# A minibinder for a Planctomycetota DnaA domain

A tyrosine sits at the very end of the target chain, offering a binder an aromatic ring beside the terminal backbone. The target is a chromosomal replication initiator DnaA C-terminal domain-containing protein from Planctomycetota, possibly just one domain of it, and the binder is a helical protein of 85 residues. Every structure and binding outcome here comes from computation, and nothing has been measured.

Target sequence: MIPIEKVIKGCCKYYGKKEEELLRKGKGKRERQAAIYVSKIMSNAKNTEIGRYFGIQGSTVSEALKRVETRIKREGKFRKEIEVLKKTIRY

Starting binder: SLEVMLEIFREIRDLVHRGVAPLLFAIFDGDYPALMAGLRRLAARAAASDPERARRARRIIRRLREERRRDPGAFDELRRRLQAD

Predicted complex (target, then binder):
Amino acid sequence: MIPIEKVIKGCCKYYGKKEEELLRKGKGKRERQAAIYVSKIMSNAKNTEIGRYFGIQGSTVSEALKRVETRIKREGKFRKEIEVLKKTIRY
Amino acid sequence: SLEVMLEIFREIRDLVHRGVAPLLFAIFDGDYPALMAGLRRLAARAAASDPERARRARRIIRRLREERRRDPGAFDELRRRLQAD
Repeated sequence: MIPIEKVIKGCCKYYGKKEEELLRKGKGKRERQAAIYVSKIMSNAKNTEIGRYFGIQGSTVSEALKRVETRIKREGKFRKEIEVLKKTIRY
Repeated sequence: SLEVMLEIFREIRDLVHRGVAPLLFAIFDGDYPALMAGLRRLAARAAASDPERARRARRIIRRLREERRRDPGAFDELRRRLQAD
């Protein structure tokens, strides 16, 4: 498992965004969804901790994760983007 | 060697920004010609506005060519490593 700080920094590098841009509500919606998802699957952070980084409650993180999981199943391009993102963070 | 290719992968990762990463997709697809063409285009586009970025891209091109000569299977080995669980 990777520290959530490293996961977030990796997402910022991948998307070319500052942390404040990535973590801000409503902006960069696709990129924000991807970042929330990889924070959950690659770190030991609980939903409430993830929520503190993204400025949302743990229950809102849970809802976002469900939406991202549905999108991954529906959109092959988004699924591939998630896989590439994971490997750029891991290596 | 795989270790050299992982260093090059990290250099490419650090060069890419703004989301969709065609260079990284080319690596994952094992498409060496697409990777090299993409790096050449990046270097050409950056030459005037961001010469440091262009220099980094050209350095990566040189490293990739050199490693391919020394270890022809290394690029495909990297692809396999990145696709493994």

That tyrosine is Y91. In the starting model, binder L6, F9, R10, R81 and L82, from helices 1 and 5, gather around it. Binder helix 2 lays A21, L24, F25 and F28 across a largely nonpolar surface formed by target Y14, K80, V84 and K87. Binder D14 pairs with target K13, and binder D29 with target K80. Each design is made from the best design so far and compared with it, and substitutions always refer to the binder.

## Helices 1 and 2 against target Y14, V84 and T88

Applied to the starting binder, F to E at position 9 and G to I at position 19 are predicted to be very detrimental to binding. Binder F9 normally packs against target T88 and Y91, and G19 makes a backbone hydrogen bond with target Y15. The variant has no reliable placement on the target. Putting a carboxylate where a ring was packed is a plausible cause, though the two substitutions cannot be separated.

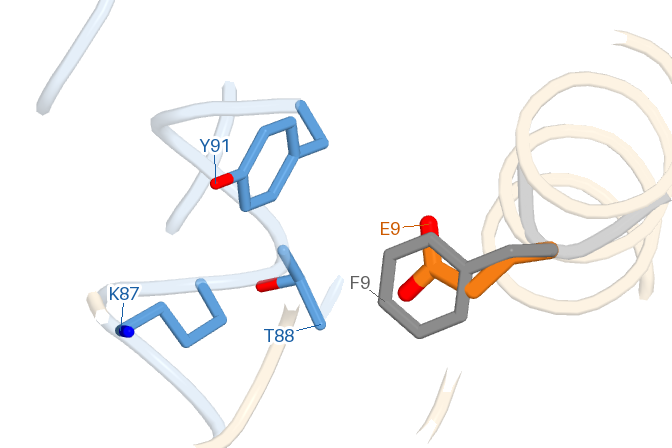
F to E at position 9, laid onto the earlier pose near target K87, T88 and Y91, with the old side chain gray, the new one orange and target residues blue. Dashes in these pictures mark polar contacts in a single prediction; the text follows the consensus of the predictions, so the two can differ.

The variant with R to A at position 18 and L to V at position 24 is a weaker predicted binder. Binder R18 only grazes the target, whereas A18 packs on target Y14 and shares a backbone hydrogen bond with it. However, the shorter V24 keeps only target V84, where leucine also reached Y14. Binder H17 gains a hydrogen bond, but F9 leaves target T88, F28 leaves V84 and D29 loses its salt bridge. The losses seem to outweigh the gains.

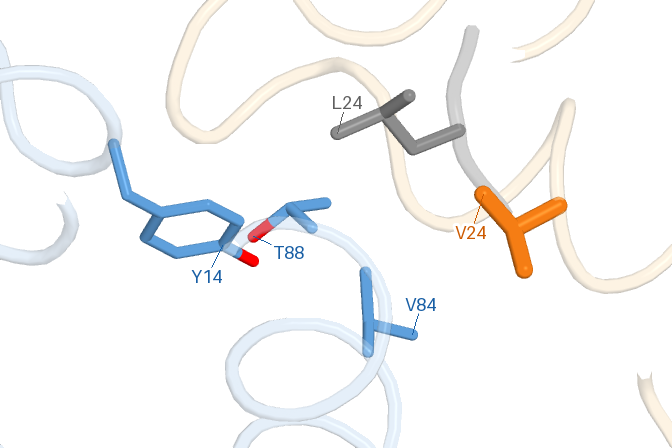
L to V at position 24, with target Y14, V84 and T88.

Bearing R to E at position 13 and A to G at position 21, the binder is expected to bind much less strongly. Binder R13 packs on target T88 and hydrogen-bonds to the backbone of T88 and Y91, while A21 rests on target Y14. No trustworthy pose remains. Glutamate cannot donate arginine's hydrogen bonds, and glycine removes a methyl group and tends to loosen a helix, so either could be responsible.

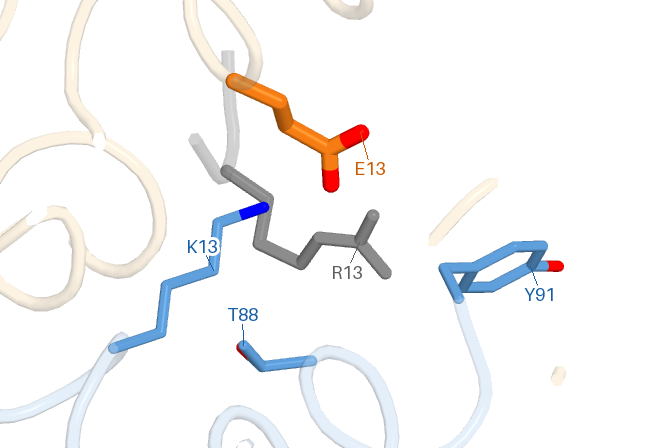
R to E at position 13, with target K13, T88 and Y91.

After L to Y at position 24, the predicted affinity is lower. Leucine spans target Y14 and V84, and with tyrosine the binder cannot be placed with confidence. This substitution is alone, so the cost is its own. Perhaps the larger, rigid ring fits this spot less comfortably.

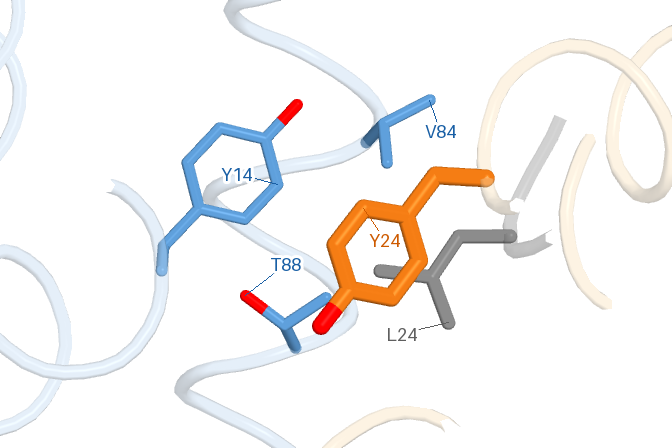
L to Y at position 24, with target Y14, V84 and T88.

With R to V at position 13 and A to L at position 84, computed binding deteriorates. Binder V13 still touches target T88 but cannot make arginine's hydrogen bonds. Binder L84 gives up alanine's backbone hydrogen bond to target K87, although the neighboring D85 takes that over and also bonds to Y91. Binder F9 slips off target T88. The tail compensates locally, which suggests that the greater loss lies in helix 1.

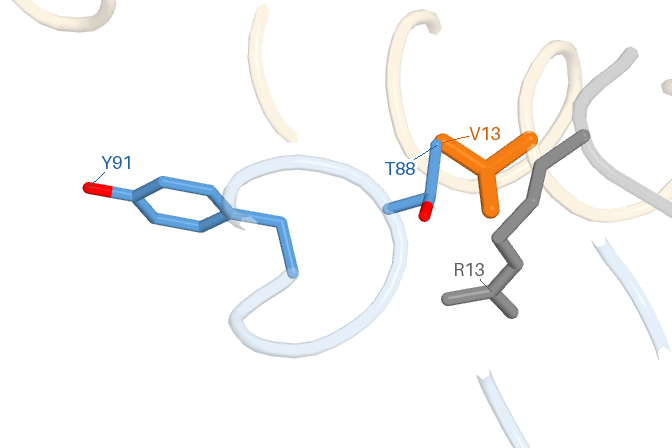
R to V at position 13, with target T88 and Y91.

Together, L to I at position 24 and Q to N at position 83 are predicted to be detrimental. Binder I24 holds target V84 but loses Y14, just as valine did. Position 83 goes from no lasting contact to a mere brush with target K87. Isoleucine matches leucine in size but branches closer to the backbone, so shape may matter at position 24.

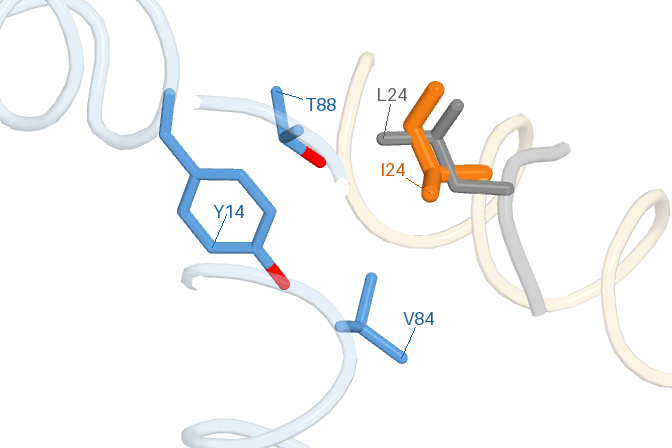
L to I at position 24, with target Y14, V84 and T88.

## The rim of the site and target Y91

The design with R to S at position 18 and G to W at position 19 is about equal to the best design so far in predicted binding. The faint contacts of binder R18 with target Y14, Y15 and G16 disappear, as does the backbone bond from G19 to target Y15. Neither new residue engages the target steadily, though binder L82 gains packing on target K87. The start of helix 2 appears tolerant, which casts more suspicion on F9 in the first design. The starting binder stays in place.

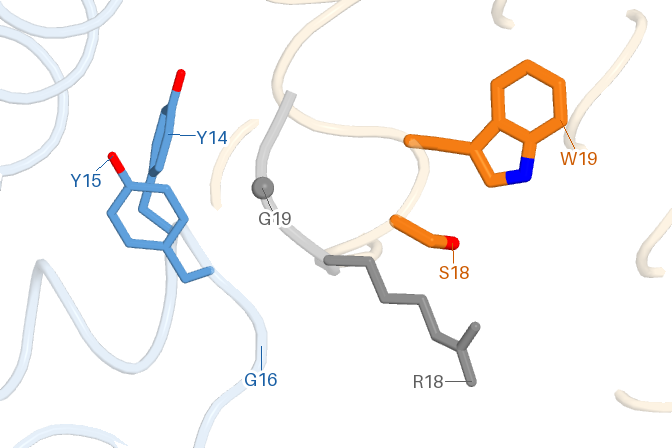
R to S at position 18 and G to W at position 19, with target Y14, Y15 and G16.

Carrying L to Y at position 24 and R to E at position 81, the binder is modelled as binding less strongly. This time binder Y24 has a defined position, touching target T88 as well as Y14 and V84. Binder E81 keeps arginine's packing on target Y91 and adds a hydrogen bond to it. These contacts do not explain the decline, although it agrees with the result for tyrosine alone.

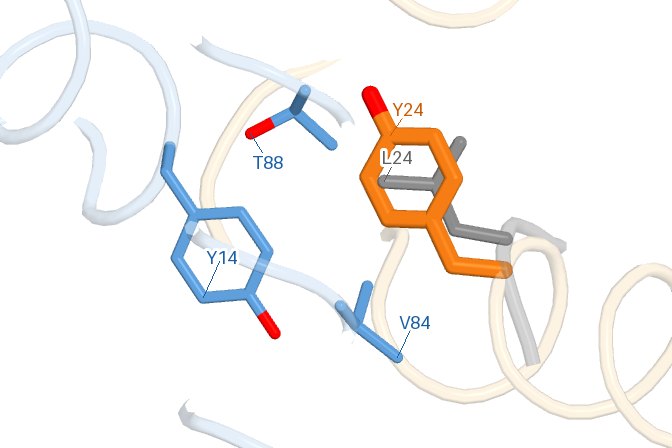
L to Y at position 24, with target Y14, V84 and T88.

After D to Y at position 14 and Q to Y at position 83, the expected affinity is far lower. Binder D14 forms a salt bridge with target K13, while Q83 has no steady partner. The variant finds no convincing pose. Losing the charge pair is the simplest explanation, but a bulky ring at position 83 could contribute.

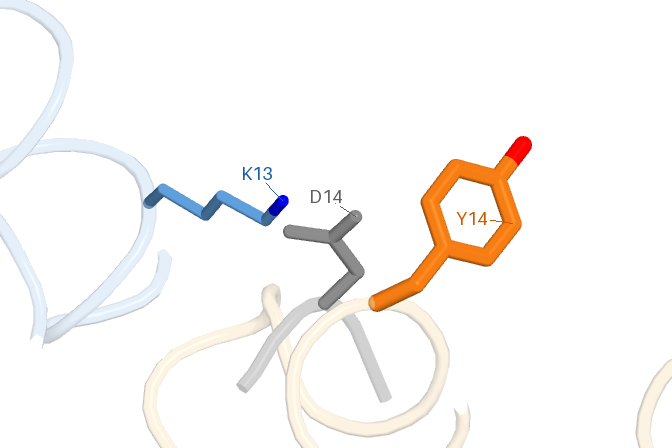
D to Y at position 14, with target K13.

With V to E at position 16 and R to M at position 81, predicted binding improves. Binder V16 just brushes target K13, and E16 makes no persistent contact. Binder M81 packs on target Y91 as arginine did, now without a charge. Binder F28 gains target E83, while F9, R10 and R13 lose their contacts with Y91. The contacts give no clear reason for the gain; methionine may suit the ring better, or glutamate may favor the lysine-rich surface from a distance. Both substitutions are carried forward in the new best design so far.

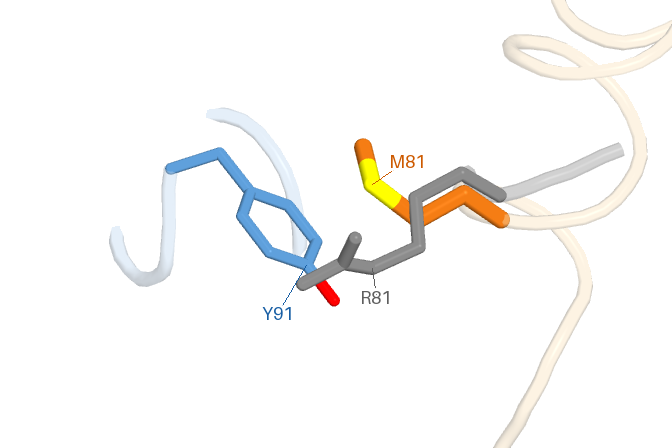
R to M at position 81, with target Y91.

## Around target K13 and K80

Introducing R to Y at position 13 and H to Y at position 17 is predicted to be strongly detrimental. In the best design so far, binder R13 packs on target T88 and bonds to its backbone, despite lying near the like charge of target K13. Binder H17 shares a backbone hydrogen bond with target G16. The double tyrosine variant has no dependable pose, so any relief of repulsion does not appear to pay for what is lost.

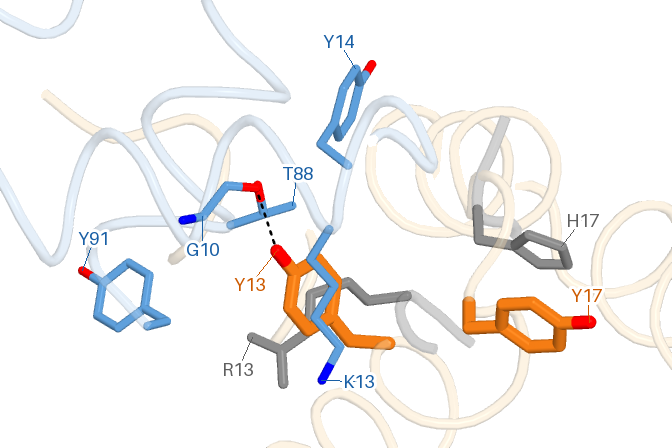
R to Y at position 13 and H to Y at position 17, with target G10, K13, Y14, T88 and Y91.

The variant with R to F at position 13 and F to L at position 28 is a much weaker binder in the prediction. Phenylalanine cannot replace the hydrogen bond to target T88, and leucine offers less surface than binder F28, which covers target E83, V84 and K87. The binder's placement becomes uncertain, and the blame cannot be divided.

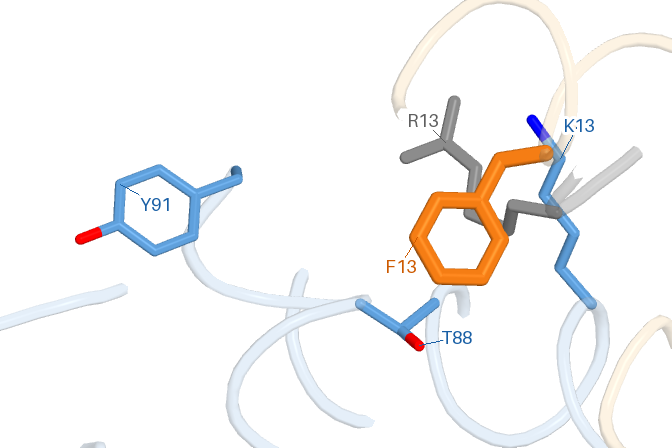
R to F at position 13, with target K13, T88 and Y91.

Bearing only R to E at position 13, the binder is expected to bind far less strongly. A negative charge near target K13 might look attractive, yet no credible pose survives. Here position 13 is isolated. Arginine's reach and its hydrogen bond to the T88 backbone probably matter more than the nearby like charge, a reading that also fits the valine, tyrosine and phenylalanine designs.

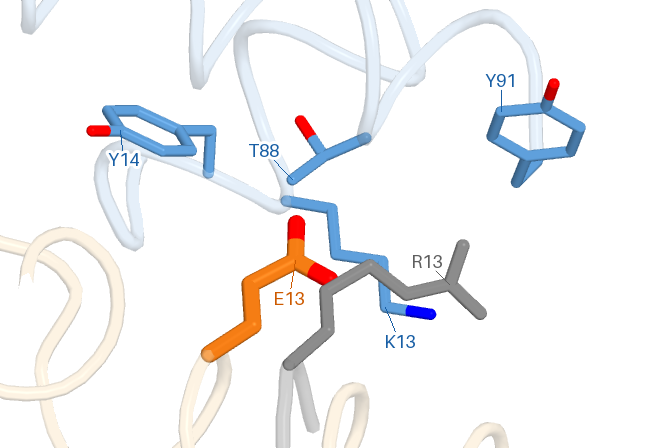
R to E at position 13, with target K13, Y14, T88 and Y91.

After D to W at position 14 and F to L at position 25, the computed affinity is much lower. The first removes the salt bridge to target K13, and the second shrinks a side chain that lies across target K80, E81 and V84. The model cannot settle on a pose. Both aromatic replacements of binder D14 have fared badly, though neither was made alone.

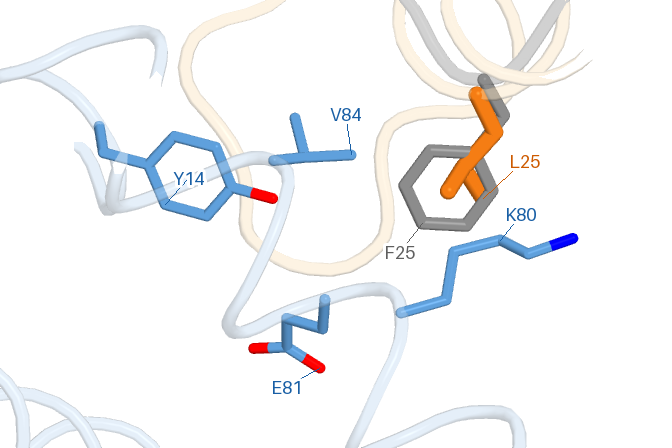
F to L at position 25, with target Y14, K80, E81 and V84.

## Helix 2 against target Y14 and E81

With A to R at position 21, predicted binding improves. Alanine only skims target Y14 at this stage. Arginine lays its long chain against target Y14 and Y15 and forms a salt bridge with target E81, which presumably outweighs its proximity to target R30. Binder R13 and E16 now pack on target K13, L24 shifts from target V84 to Y14, and H17 and G19 lose their backbone bonds to the target. This single substitution is kept in the new best design so far.

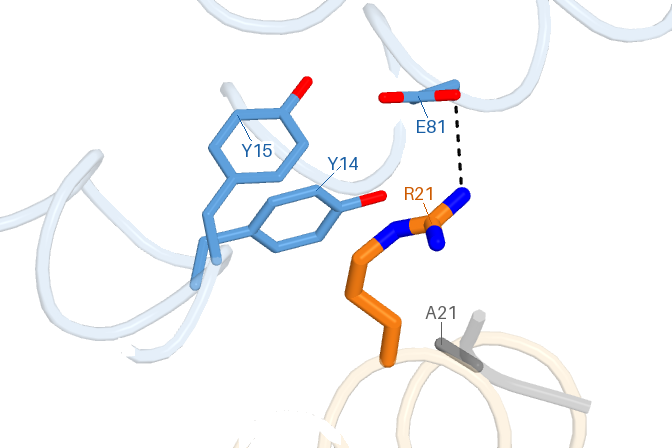
A to R at position 21, with target Y14, Y15 and E81.

Applied to that design, R to P at position 18 and F to W at position 25 are predicted to be highly beneficial. Binder P18 grazes target Y15 and G16 just as arginine did. Binder W25 keeps phenylalanine's packing on target K80, E81 and V84, extends it to K77, and adds a hydrogen bond to Y14. The larger indole with its NH donor is the likelier source of the gain, though proline may also steady the start of helix 2. Both are carried forward.

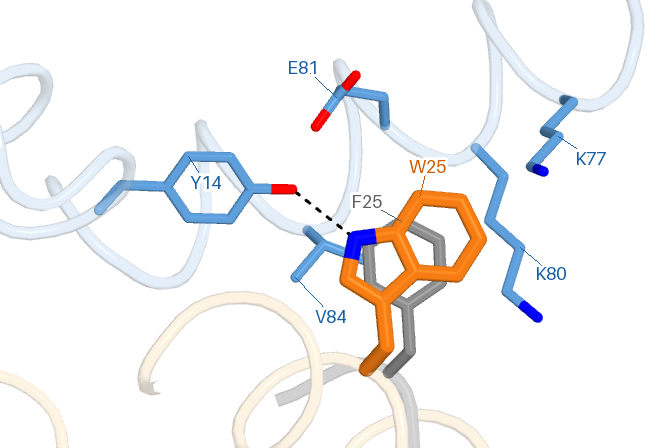
F to W at position 25, with target Y14, K77, K80, E81 and V84.

The variant with P to E at position 18 and R to V at position 21 is a far weaker predicted binder than the best design so far. Binder E18 only skirts target Y15. Binder V21 still packs on target Y14 but loses Y15 and the salt bridge to E81, and binder R13 comes off target K13. This fits the earlier gain from arginine at position 21, although losing the proline may add to the cost.

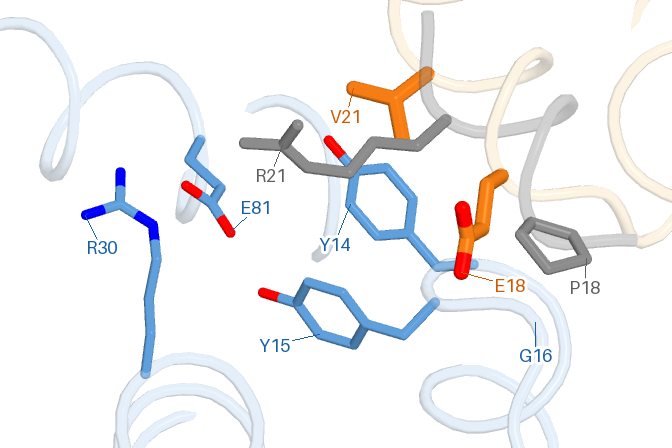
R to V at position 21 and P to E at position 18, with target Y14, Y15, G16, R30 and E81.

Bearing L to P at position 24 and W to F at position 25, the binder is modelled as binding much less strongly. Binder L24 had been packing on target Y14 and T88, and phenylalanine cannot make tryptophan's hydrogen bond to Y14. No reliable pose is found. Since earlier designs dock with F25, I suspect that proline within helix 2 is what disrupts the pose.

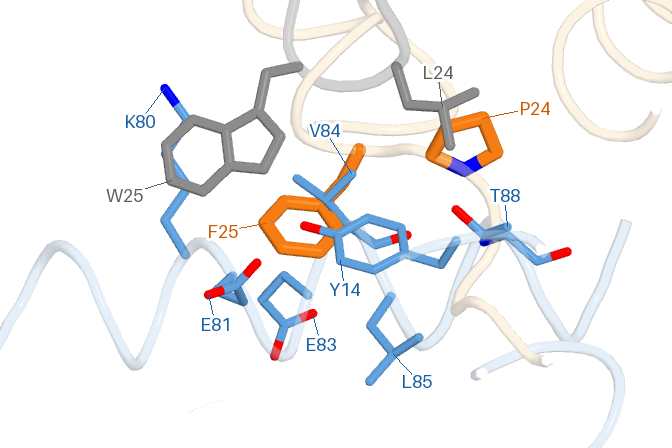
W to F at position 25 and L to P at position 24, laid onto the earlier pose, with target Y14, K80, E81, E83, V84, L85 and T88.

## What this target wants from a binder

The best design overall carries V to E at position 16, R to P at 18, A to R at 21, F to W at 25 and R to M at 81. It is predicted to bind far better than the starting binder, with a confidently modelled interface.

Final binder: SLEVMLEIFREIRDLEHPGVRPLLWAIFDGDYPALMAGLRRLAARAAASDPERARRARRIIRRLREERRRDPGAFDELRRMLQAD

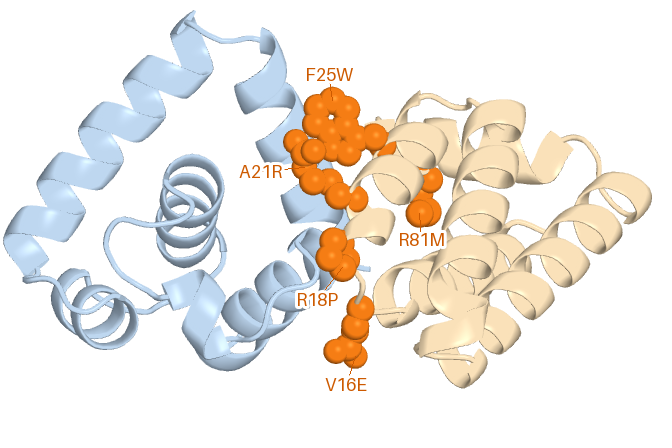
The final complex, with the target pale blue, the binder pale orange and the side chains that differ from the start as orange spheres.

On binder helix 2, the predictions favor side chains that combine packing with a polar contact. Arginine at 21 lies on target Y14 and Y15 and pairs with E81, while tryptophan at 25 covers the surface from target K77 to V84 and bonds to Y14. Leucine is preferred at 24, with F28 alongside on target E83 and V84.

On helix 1, they favor arginine at 13 for the target T88 backbone and, less directly, an aromatic at 9 and an acid at 14 facing target K13. Binder L6, F9, M81 and L82 give target Y91 nonpolar surroundings. Binder D29 and D85 pair with target K80 and R90, though neither was varied. E16, P18 and M81 each arrived with another substitution, so their individual worth is uncertain.

The clearest things to avoid, on these predictions, are glutamate at 13 and tyrosine at 24. Paired substitutions also argue against other replacements of R13, β-branched residues or proline at 24, a charge at 9, aromatics at 14, and smaller side chains at 21, 25 and 28.